The target is an XRE family transcriptional regulator from Gammaproteobacteria, possibly a single domain of it: MNDREATRELGQAIARRRKEKGLTQAQVAEFMGIEKETVSRIENGAISPTLQRLKQFAEILDCSLSDLFRTEDDRSVALSQDLTEAIRSLSPEEQELVLHFVNEVVRVLNAKGRDQLEDELNREDRSG

The starting design is an antibody Fv, numbered sequentially along each chain: VH: EVKLHQSGAELVNPGASVKISCKAPGYSPTFPLTEWVKQRPGHGLEWIGEIDLFDGQINYNEKFKDKATFTADTSSNTAYMQLSSLTSDDSAVYYCAKAAPRYWGQGTTVTVSS VL: DIELTQSPSSMYASLGERVTITCKASQDVDDLLNWFQQKPGKSPKTLIYHADSLMDGVPSRFSGSGSGQDYSLIISSLEFEDMGIYYCLQLFSIPLTFGGGTKLELK

Predicted structure:
């Protein structure tokens, strides 16, 4: 990923999260102490925000700094963290069961696609 | 009040280069971008590009990317535009502006002798 | 590139008259539109920024309105010193682009 593409993706992530929070660019600019056109340049990928501005964006948008850099590959890291948190209270045996189920679903999706997964789930319904 | 001071008029030969300066007192921290604009009679106003005086980020209008080169001296809050390989089409008044743009310099007239 | 279309290209008006100049953008510019005045031989002077915000030192007879693609500059009561050329400018996306100008002359 080159620097220009990374700057565009960062700006798009900021814009997406701002819209999800129902905030206008003017409101974000006021909180950050910068001009509205600076927010617009950042969101459109015309300039890169400073680290200080990135921290301000993360604060205003109620997300972590790493959330702003999320791509498809970074989404996988976030899913891993969410899974770890979700299973933290489970026993080691229960954690192994969850991992086994995850591995089986992934194996079926990779090898035979969604149709095969639906077939497997239908067979399990008969057993349950 | 924000006042932008540009360097003086230039009379130059075809093929030469000129370097125009734009000094802005104290406004840079809020919106550090300096805009450059070309004005010729009968051609309206054209945006040449911009430079961020804080970190040196530059955006050129594609039309001018082979004509104009931006630099800056952040310690003196001064932006520079160099115009290269001058032709008669480059004869114009050149403005700097700040705060996207709300504040304008006095203009620098460049005349390319034929 | 975003095109800005100003109307009218020129006009005559009398002292005390209400003057309206329009600027239509080819796409939504989210109020990132400025108005400036230029007199012969002088540098531009910004009057209105962000569609409707008045610059310090600009008389209150000037105002801006509009949103999206359609913007207006209004002079509530024309004065002699208001003669000149008026331009709109969008700063929503690069390249920044200018309207063609509106020349305002005394009738």
């Amino acid at each position: 990923m080159n620097d220009r593409e990374a700057t565009r993706e960062l700006g798009q992530a900021i814009a997406r999260r701002r819209k999800e929070k129902g905030l206008t660019q003017a409101q974000v600019a006021e909180f950050m102490g910068i001009e509205k056109e600076t927010v617009s340049r950042i969101e459109n990928g015309a300039i890169s925000p400073t680290l200080q501005r990135l921290k301000q964006f993360a604060e205003i948008l109620d997300c972590s700094l790493s959330d702003l850099f999320r791509t498809e590959d970074d989404r996988s890291v976030a899913l891993s963290q969410d899974l770890t948190e979700a299973i933290r209270s489970l026993s080691p045996e229960e954690q192994e069961l969850v991992l086994h189920f995850v591995n089986e679903v992934v194996r079926v999706l990779n090898a035979k696609g969604r149709d095969q997964l639906e077939d497997e789930l239908n067979r399990e319904d008969r057993s349950g | 009040e924000v006042k932008l001071h540009q360097s003086g008029a230039e009379l130059v030969n075809p093929g030469a280069s000129v370097k125009i300066s734009c000094k802005a007192p104290g406004y840079s921290p809020t919106f550090p971008l300096t805009e450059w604009v070309k004005q010729r009679p009968g051609h309206g106003l054209e945006w040449i590009g911009e430079i961020d005086l804080f970190d040196g980020q530059i955006n050129y209008n594609e039309k001018f990317k082979d004509k104009a080169t931006f630099t800056a001296d952040t310690s003196s809050n001064t932006a520079y535009m160099q115009l290269s390989s001058l032709t008669s089409d480059d004869s114009a008044v050149y403005y700097c502006a700040k705060a996207a743009p709300r504040y304008w310099g006095q203009g620098t007239t460049v005349t390319v002798s034929s | 590139d975003i095109e800005l279309t100003q109307s009218p290209s020129s006009m005559y008006a009398s002292l005390g008259e209400r003057v309206t100049i329009t600027c239509k953008a080819s796409q939504d510019v989210d109020d990132l539109l400025n108005w400036f005045q230029q007199k012969p031989g002088k540098s531009p002077k910004t009057l209105i920024y962000h569609a409707d915000s008045l610059m310090d030192g600009v008389p209150s007879r000037f105002s801006g309105s509009g949103s999206g693609q359609d913007y207006s500059l209004i002079i509530s009561s024309l004065e002699f010193e208001d003669m000149g050329i008026y331009y709109c400018l969008q700063l929503f996306s690069i390249p920044l682009t200018f309207g063609g100008g509106t020349k305002l002359e005394l009738k």

The site comprises a helical stretch of the target, from Lys36 to Asn44, and its flanking loops. Target Arg41 initially forms salt bridges with heavy Glu35 and Glu50, while the light chain meets target Lys36, Glu37 and Asn44. All structures and binding effects described here are computed, not measured. Each step modifies the template, meaning the best design so far. Binder residues are labelled heavy or light, and unlabelled residues belong to the target.

Step 1 combines heavy L33I in CDR-H1 with light D30L in CDR-L1, and predicted affinity decreases. In the template, heavy Leu33 only grazes Arg41, whereas light Asp30 holds Lys36 through a salt bridge and a backbone hydrogen bond. The variant cannot be placed reliably on the target. Leucine cannot pair with a charge, a plausible cost, but the two substitutions are not separated.

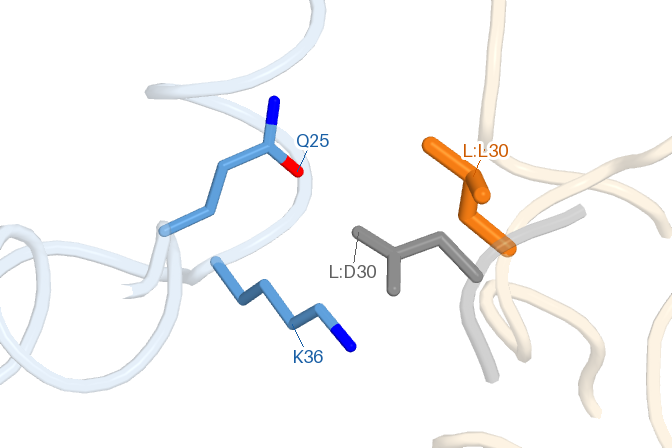
Light D30L near target Gln25 and Lys36, with the old side chain gray, the new one orange and target residues blue. Dashes in these pictures mark polar contacts in a single prediction; some don't hold up in repeat predictions, and the text doesn't count them.

In step 2, light D31E in CDR-L1 leaves the score essentially unchanged. Both acidic side chains make only marginal contact with Lys36, so the extra methylene appears to add little. A new hydrogen bond between the heavy Pro29 backbone and Arg53 brings no evident benefit.

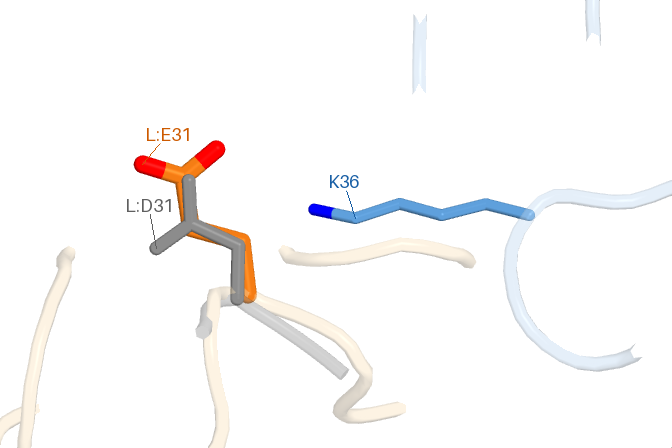
Light D31E beside target Lys36.

Step 3 pairs light D30E with light L91D in CDR-L3, and predicted affinity holds level. Light Glu30 keeps the backbone hydrogen bond to Lys36 but forms its salt bridge with Arg18 instead. Like the leucine it replaces, light Asp91 touches Glu37 and bonds to Arg41 through its backbone. It adds a salt bridge to Arg41 but brings negative charge close to Glu37, which loses its bridge to heavy Arg102. These gains and losses may cancel.

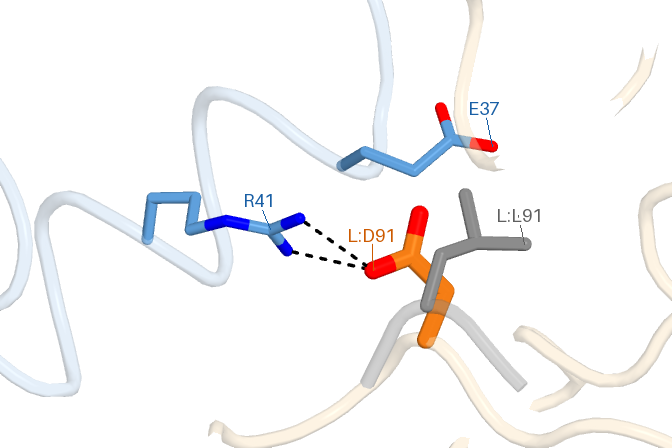
Light L91D with target Glu37 and Arg41.

With heavy D55L and Q57I, both in CDR-H2, step 4 is inferior by the score. Heavy Asp55 has no persistent contact in the template, but heavy Gln57 lies against Ile47 and Ser48 and hydrogen bonds to the Ser48 backbone. An isoleucine side chain cannot make that bond. This may contribute, although the variant's binding geometry is too uncertain to tell.

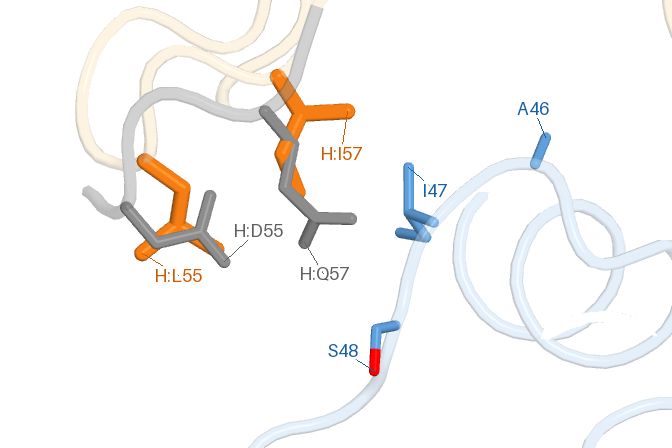
Heavy Q57I and D55L near target Ala46, Ile47 and Ser48.

Step 5 introduces heavy R102H in CDR-H3 and light D30Q, and predicted affinity decreases sharply. The original residues supply salt bridges to Glu35 and Glu37 (heavy Arg102) and to Lys36 (light Asp30). Histidine is shorter than arginine and mostly neutral, and glutamine is uncharged, so charge pairing is probably weakened at both places. No dependable pose emerges, and the starting design remains the template.

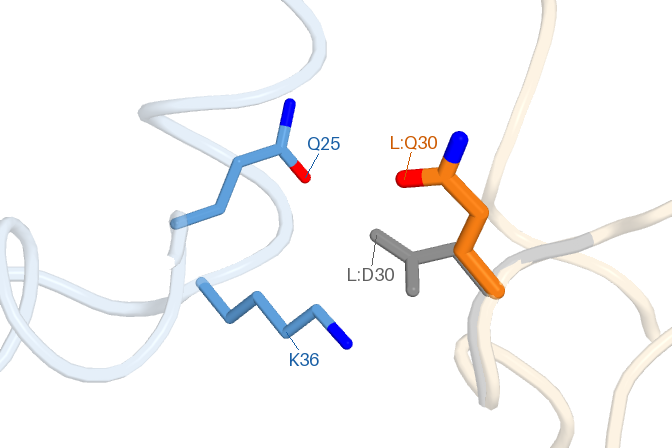
Light D30Q near target Gln25 and Lys36, with the variant laid onto the earlier design's pose.

Step 6, heavy F54W in CDR-H2 with light L91G, is superior by the score and becomes the template. Neither aromatic residue at heavy 54 contacts the target consistently. Light Gly91 gives up the leucine's packing against Glu37 while retaining the backbone hydrogen bond to Arg41. The heavy Pro29 backbone bonds to Arg53, and heavy Arg102 now bridges only to Glu35. Removing hydrophobic bulk beside a carboxylate may help, but the contacts do not clearly explain the gain or assign it to either substitution.

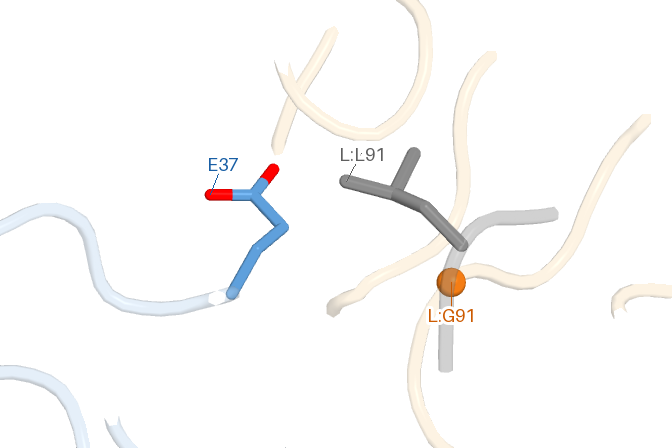
Light L91G beside target Glu37.

Predicted affinity decreases in step 7, which combines heavy F31M in CDR-H1 with the reversion light G91L. Heavy Met31 only brushes Glu35, against which the phenylalanine rested. Light Leu91 regains contact with Glu37, but light His50 loses its packing there, light Ile94 loses its packing against Arg41, and the bond from heavy Pro29 to Arg53 disappears. The leucine may crowd its neighbours, though the methionine could also be responsible.

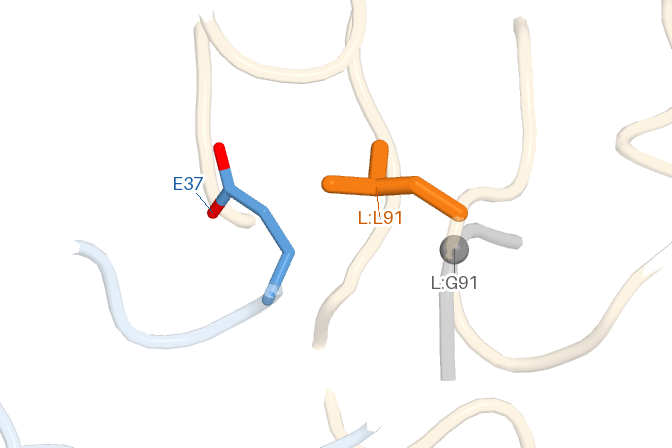
Light G91L beside target Glu37.

Step 8 makes the single substitution heavy R102Q and is far inferior by the score. Glutamine can hydrogen bond but cannot reproduce the arginine's salt bridge to Glu35, and the modelled complex is no longer well defined. Together with step 5, this suggests that the position needs a long, positively charged side chain.

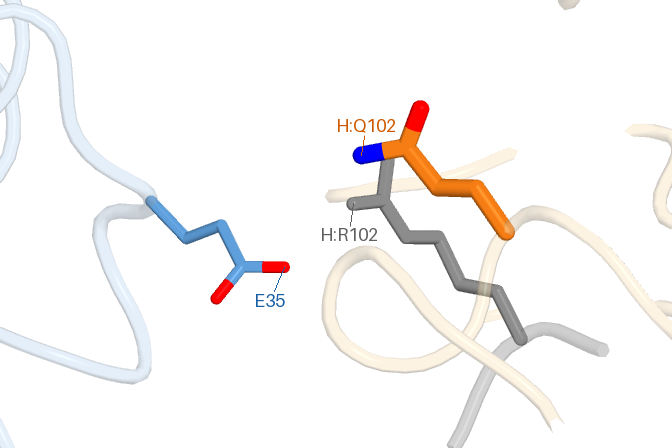
Heavy R102Q near target Glu35.

In step 9, light D30E with light H50Y in CDR-L2 produces a large decrease in predicted affinity. The template's light Asp30 pairs with Lys36, and light His50 both touches and hydrogen bonds to Glu37. The variant's orientation is unresolved. Because D30E appears in step 3 without a net penalty, the bulkier tyrosine is the likelier cause, although the backgrounds differ.

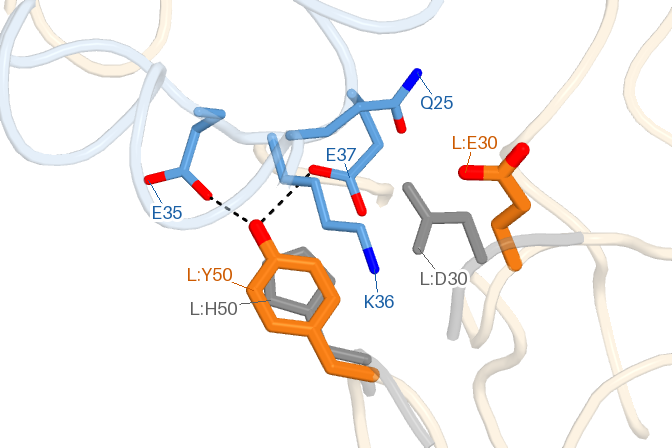
Light H50Y and D30E near target Gln25, Glu35, Lys36 and Glu37.

Heavy Q57G and I58T, in CDR-H2, make step 10 markedly inferior by the score. Glycine removes the side chain that meets Ile47 and bonds to the Ser48 backbone, and may also loosen the binder's loop. Heavy Ile58 has only a slight contact with Arg4 to lose. As in step 4, a variant lacking heavy Gln57 yields no reliable complex, though neither step changes it alone.

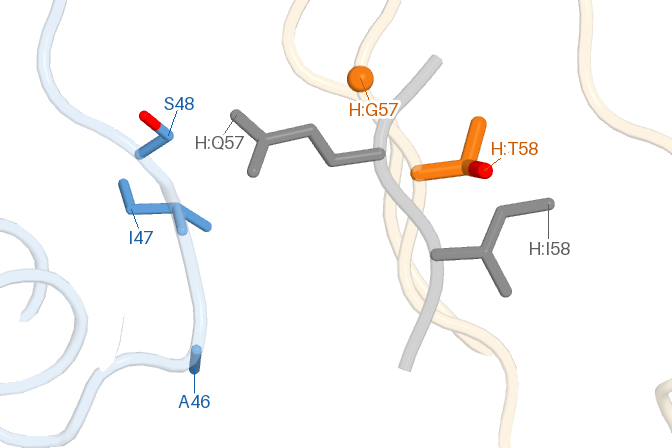
Heavy Q57G and I58T near target Ala46, Ile47 and Ser48.

Step 11 introduces heavy F31D alone, and predicted affinity increases substantially, making this the template. The local contact does not explain the gain, since a ring resting against Glu35 gives way to a like charge beside it. However, the binder shifts. Heavy Thr30 loses its contacts with Ile34 and Glu35, and heavy Pro29 releases Arg53. In exchange, heavy Asp52 forms a salt bridge with Arg53, and heavy Trp54 settles against Gln52 and Arg53. The benefit probably comes from this new engagement of CDR-H2.

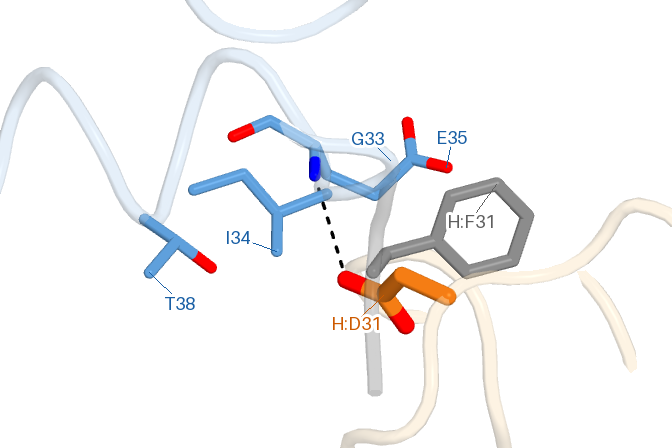
Heavy F31D near target Gly33, Ile34, Glu35 and Thr38, with the old binder laid onto the new pose.

Step 12 combines heavy L33I with light F92Y in CDR-L3; it is superior by the score and is carried forward. Where heavy Leu33 only skims Thr38 and Arg41, the β-branched isoleucine sits firmly against Thr38. Light Tyr92 preserves the phenylalanine's packing and backbone hydrogen bond with Asn44. Closer packing at Thr38 may outweigh the loss of the bridge from heavy Glu35 to Arg41, but neither substitution is isolated. The result also suggests that light D30L drives the decrease in step 1.

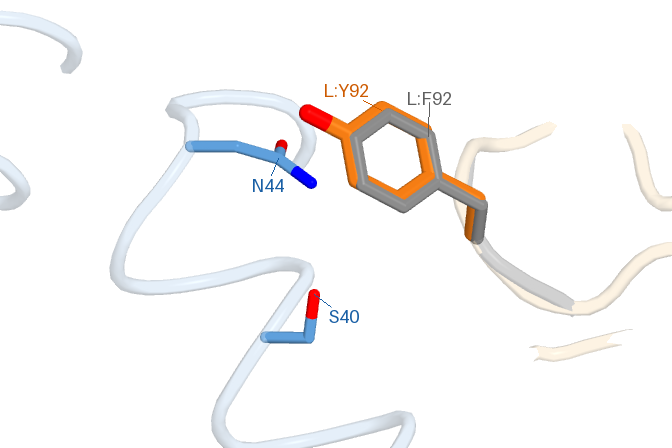
Light F92Y near target Ser40 and Asn44.

Predicted affinity decreases steeply in step 13, with light H50N and Y92R. The shorter light Asn50 scarcely reaches Lys36 and Glu37, losing the histidine's packing against the former and hydrogen bond to the latter. Light Arg92 hydrogen bonds to Asn44 but lacks the tyrosine's packing and backbone bond. Loss of either ring could account for the result.

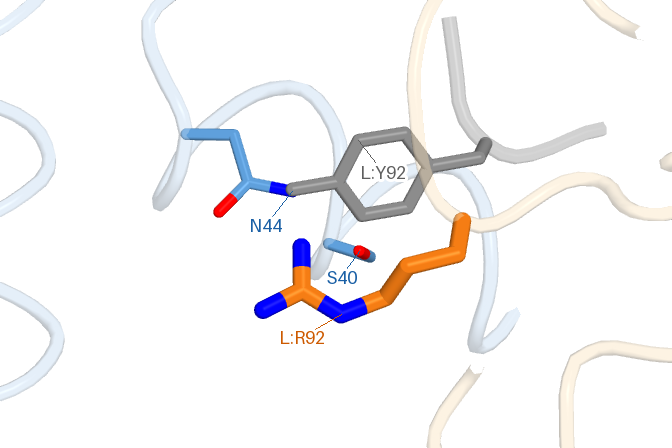
Light Y92R near target Ser40 and Asn44.

Step 14, heavy P29I in CDR-H1 with light S93N in CDR-L3, is comparable to the template by the score. Neither residue at heavy 29 engages the target persistently, and light 93 remains at the fringe of Arg41 and Ala46. Light Tyr92 loses its backbone bond to Asn44 without evident net cost.

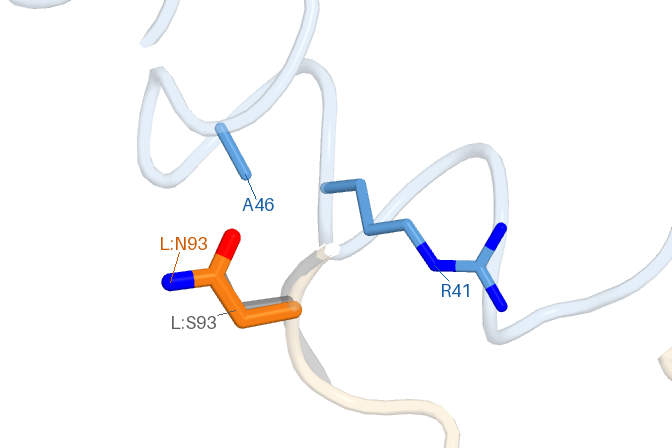
Light S93N near target Arg41 and Ala46.

Step 15 pairs heavy P29I with light L32I in CDR-L1, and predicted affinity is little changed. Heavy Ile29 again makes no lasting contact. Light Ile32 keeps the leucine's packing against Glu37 but not Lys36, suggesting some tolerance for side-chain shape here.

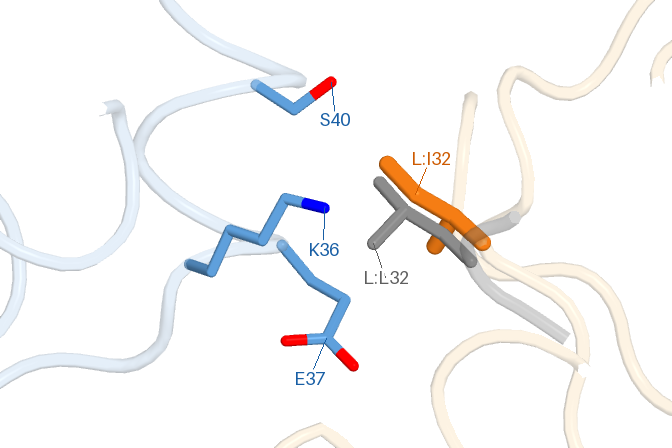
Light L32I near target Lys36, Glu37 and Ser40.

The best design is that of step 12, which carries heavy F31D, L33I and F54W and light L91G and F92Y. It is far superior to the start by the score, and its interface is predicted with confidence: VH: EVKLHQSGAELVNPGASVKISCKAPGYSPTDPITEWVKQRPGHGLEWIGEIDLWDGQINYNEKFKDKATFTADTSSNTAYMQLSSLTSDDSAVYYCAKAAPRYWGQGTTVTVSS VL: DIELTQSPSSMYASLGERVTITCKASQDVDDLLNWFQQKPGKSPKTLIYHADSLMDGVPSRFSGSGSGQDYSLIISSLEFEDMGIYYCLQGYSIPLTFGGGTKLELK

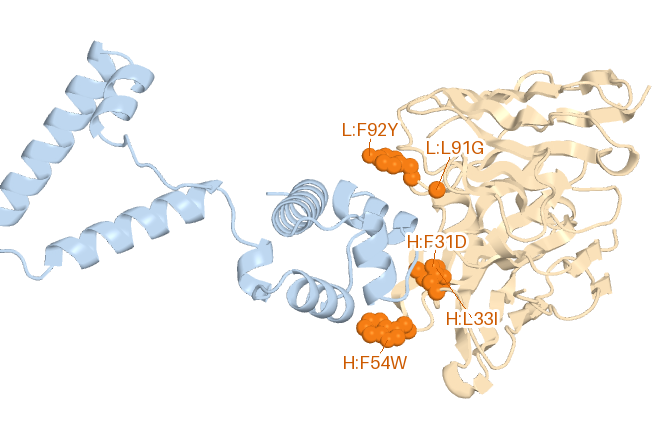
The final complex, with the target pale blue, the binder pale orange and side chains differing from the start as orange spheres.

Against this target, the predictions favor complementary charges: heavy Arg102 opposite Glu35, heavy Glu50 opposite Arg41, and heavy Asp52 and Asp55 opposite Arg53. Aspartate at heavy 31 favors the pose in which heavy Trp54 covers Gln52, Arg53 and Gln56. Heavy 57 appears to need a polar side chain that reaches the Ser48 backbone, and heavy 33 suits a branched aliphatic residue against Thr38. In the light chain, the preferred arrangement has an aliphatic residue at 32 and histidine at 50 beside Glu37, glycine at 91 bonding to Arg41, and an aromatic ring at 92 against Asn44. The clearest change to avoid is neutralizing heavy Arg102. Paired substitutions also argue, less directly, against replacing heavy Gln57 or light His50, removing the ring at light 92, or removing the negative charge at light 30.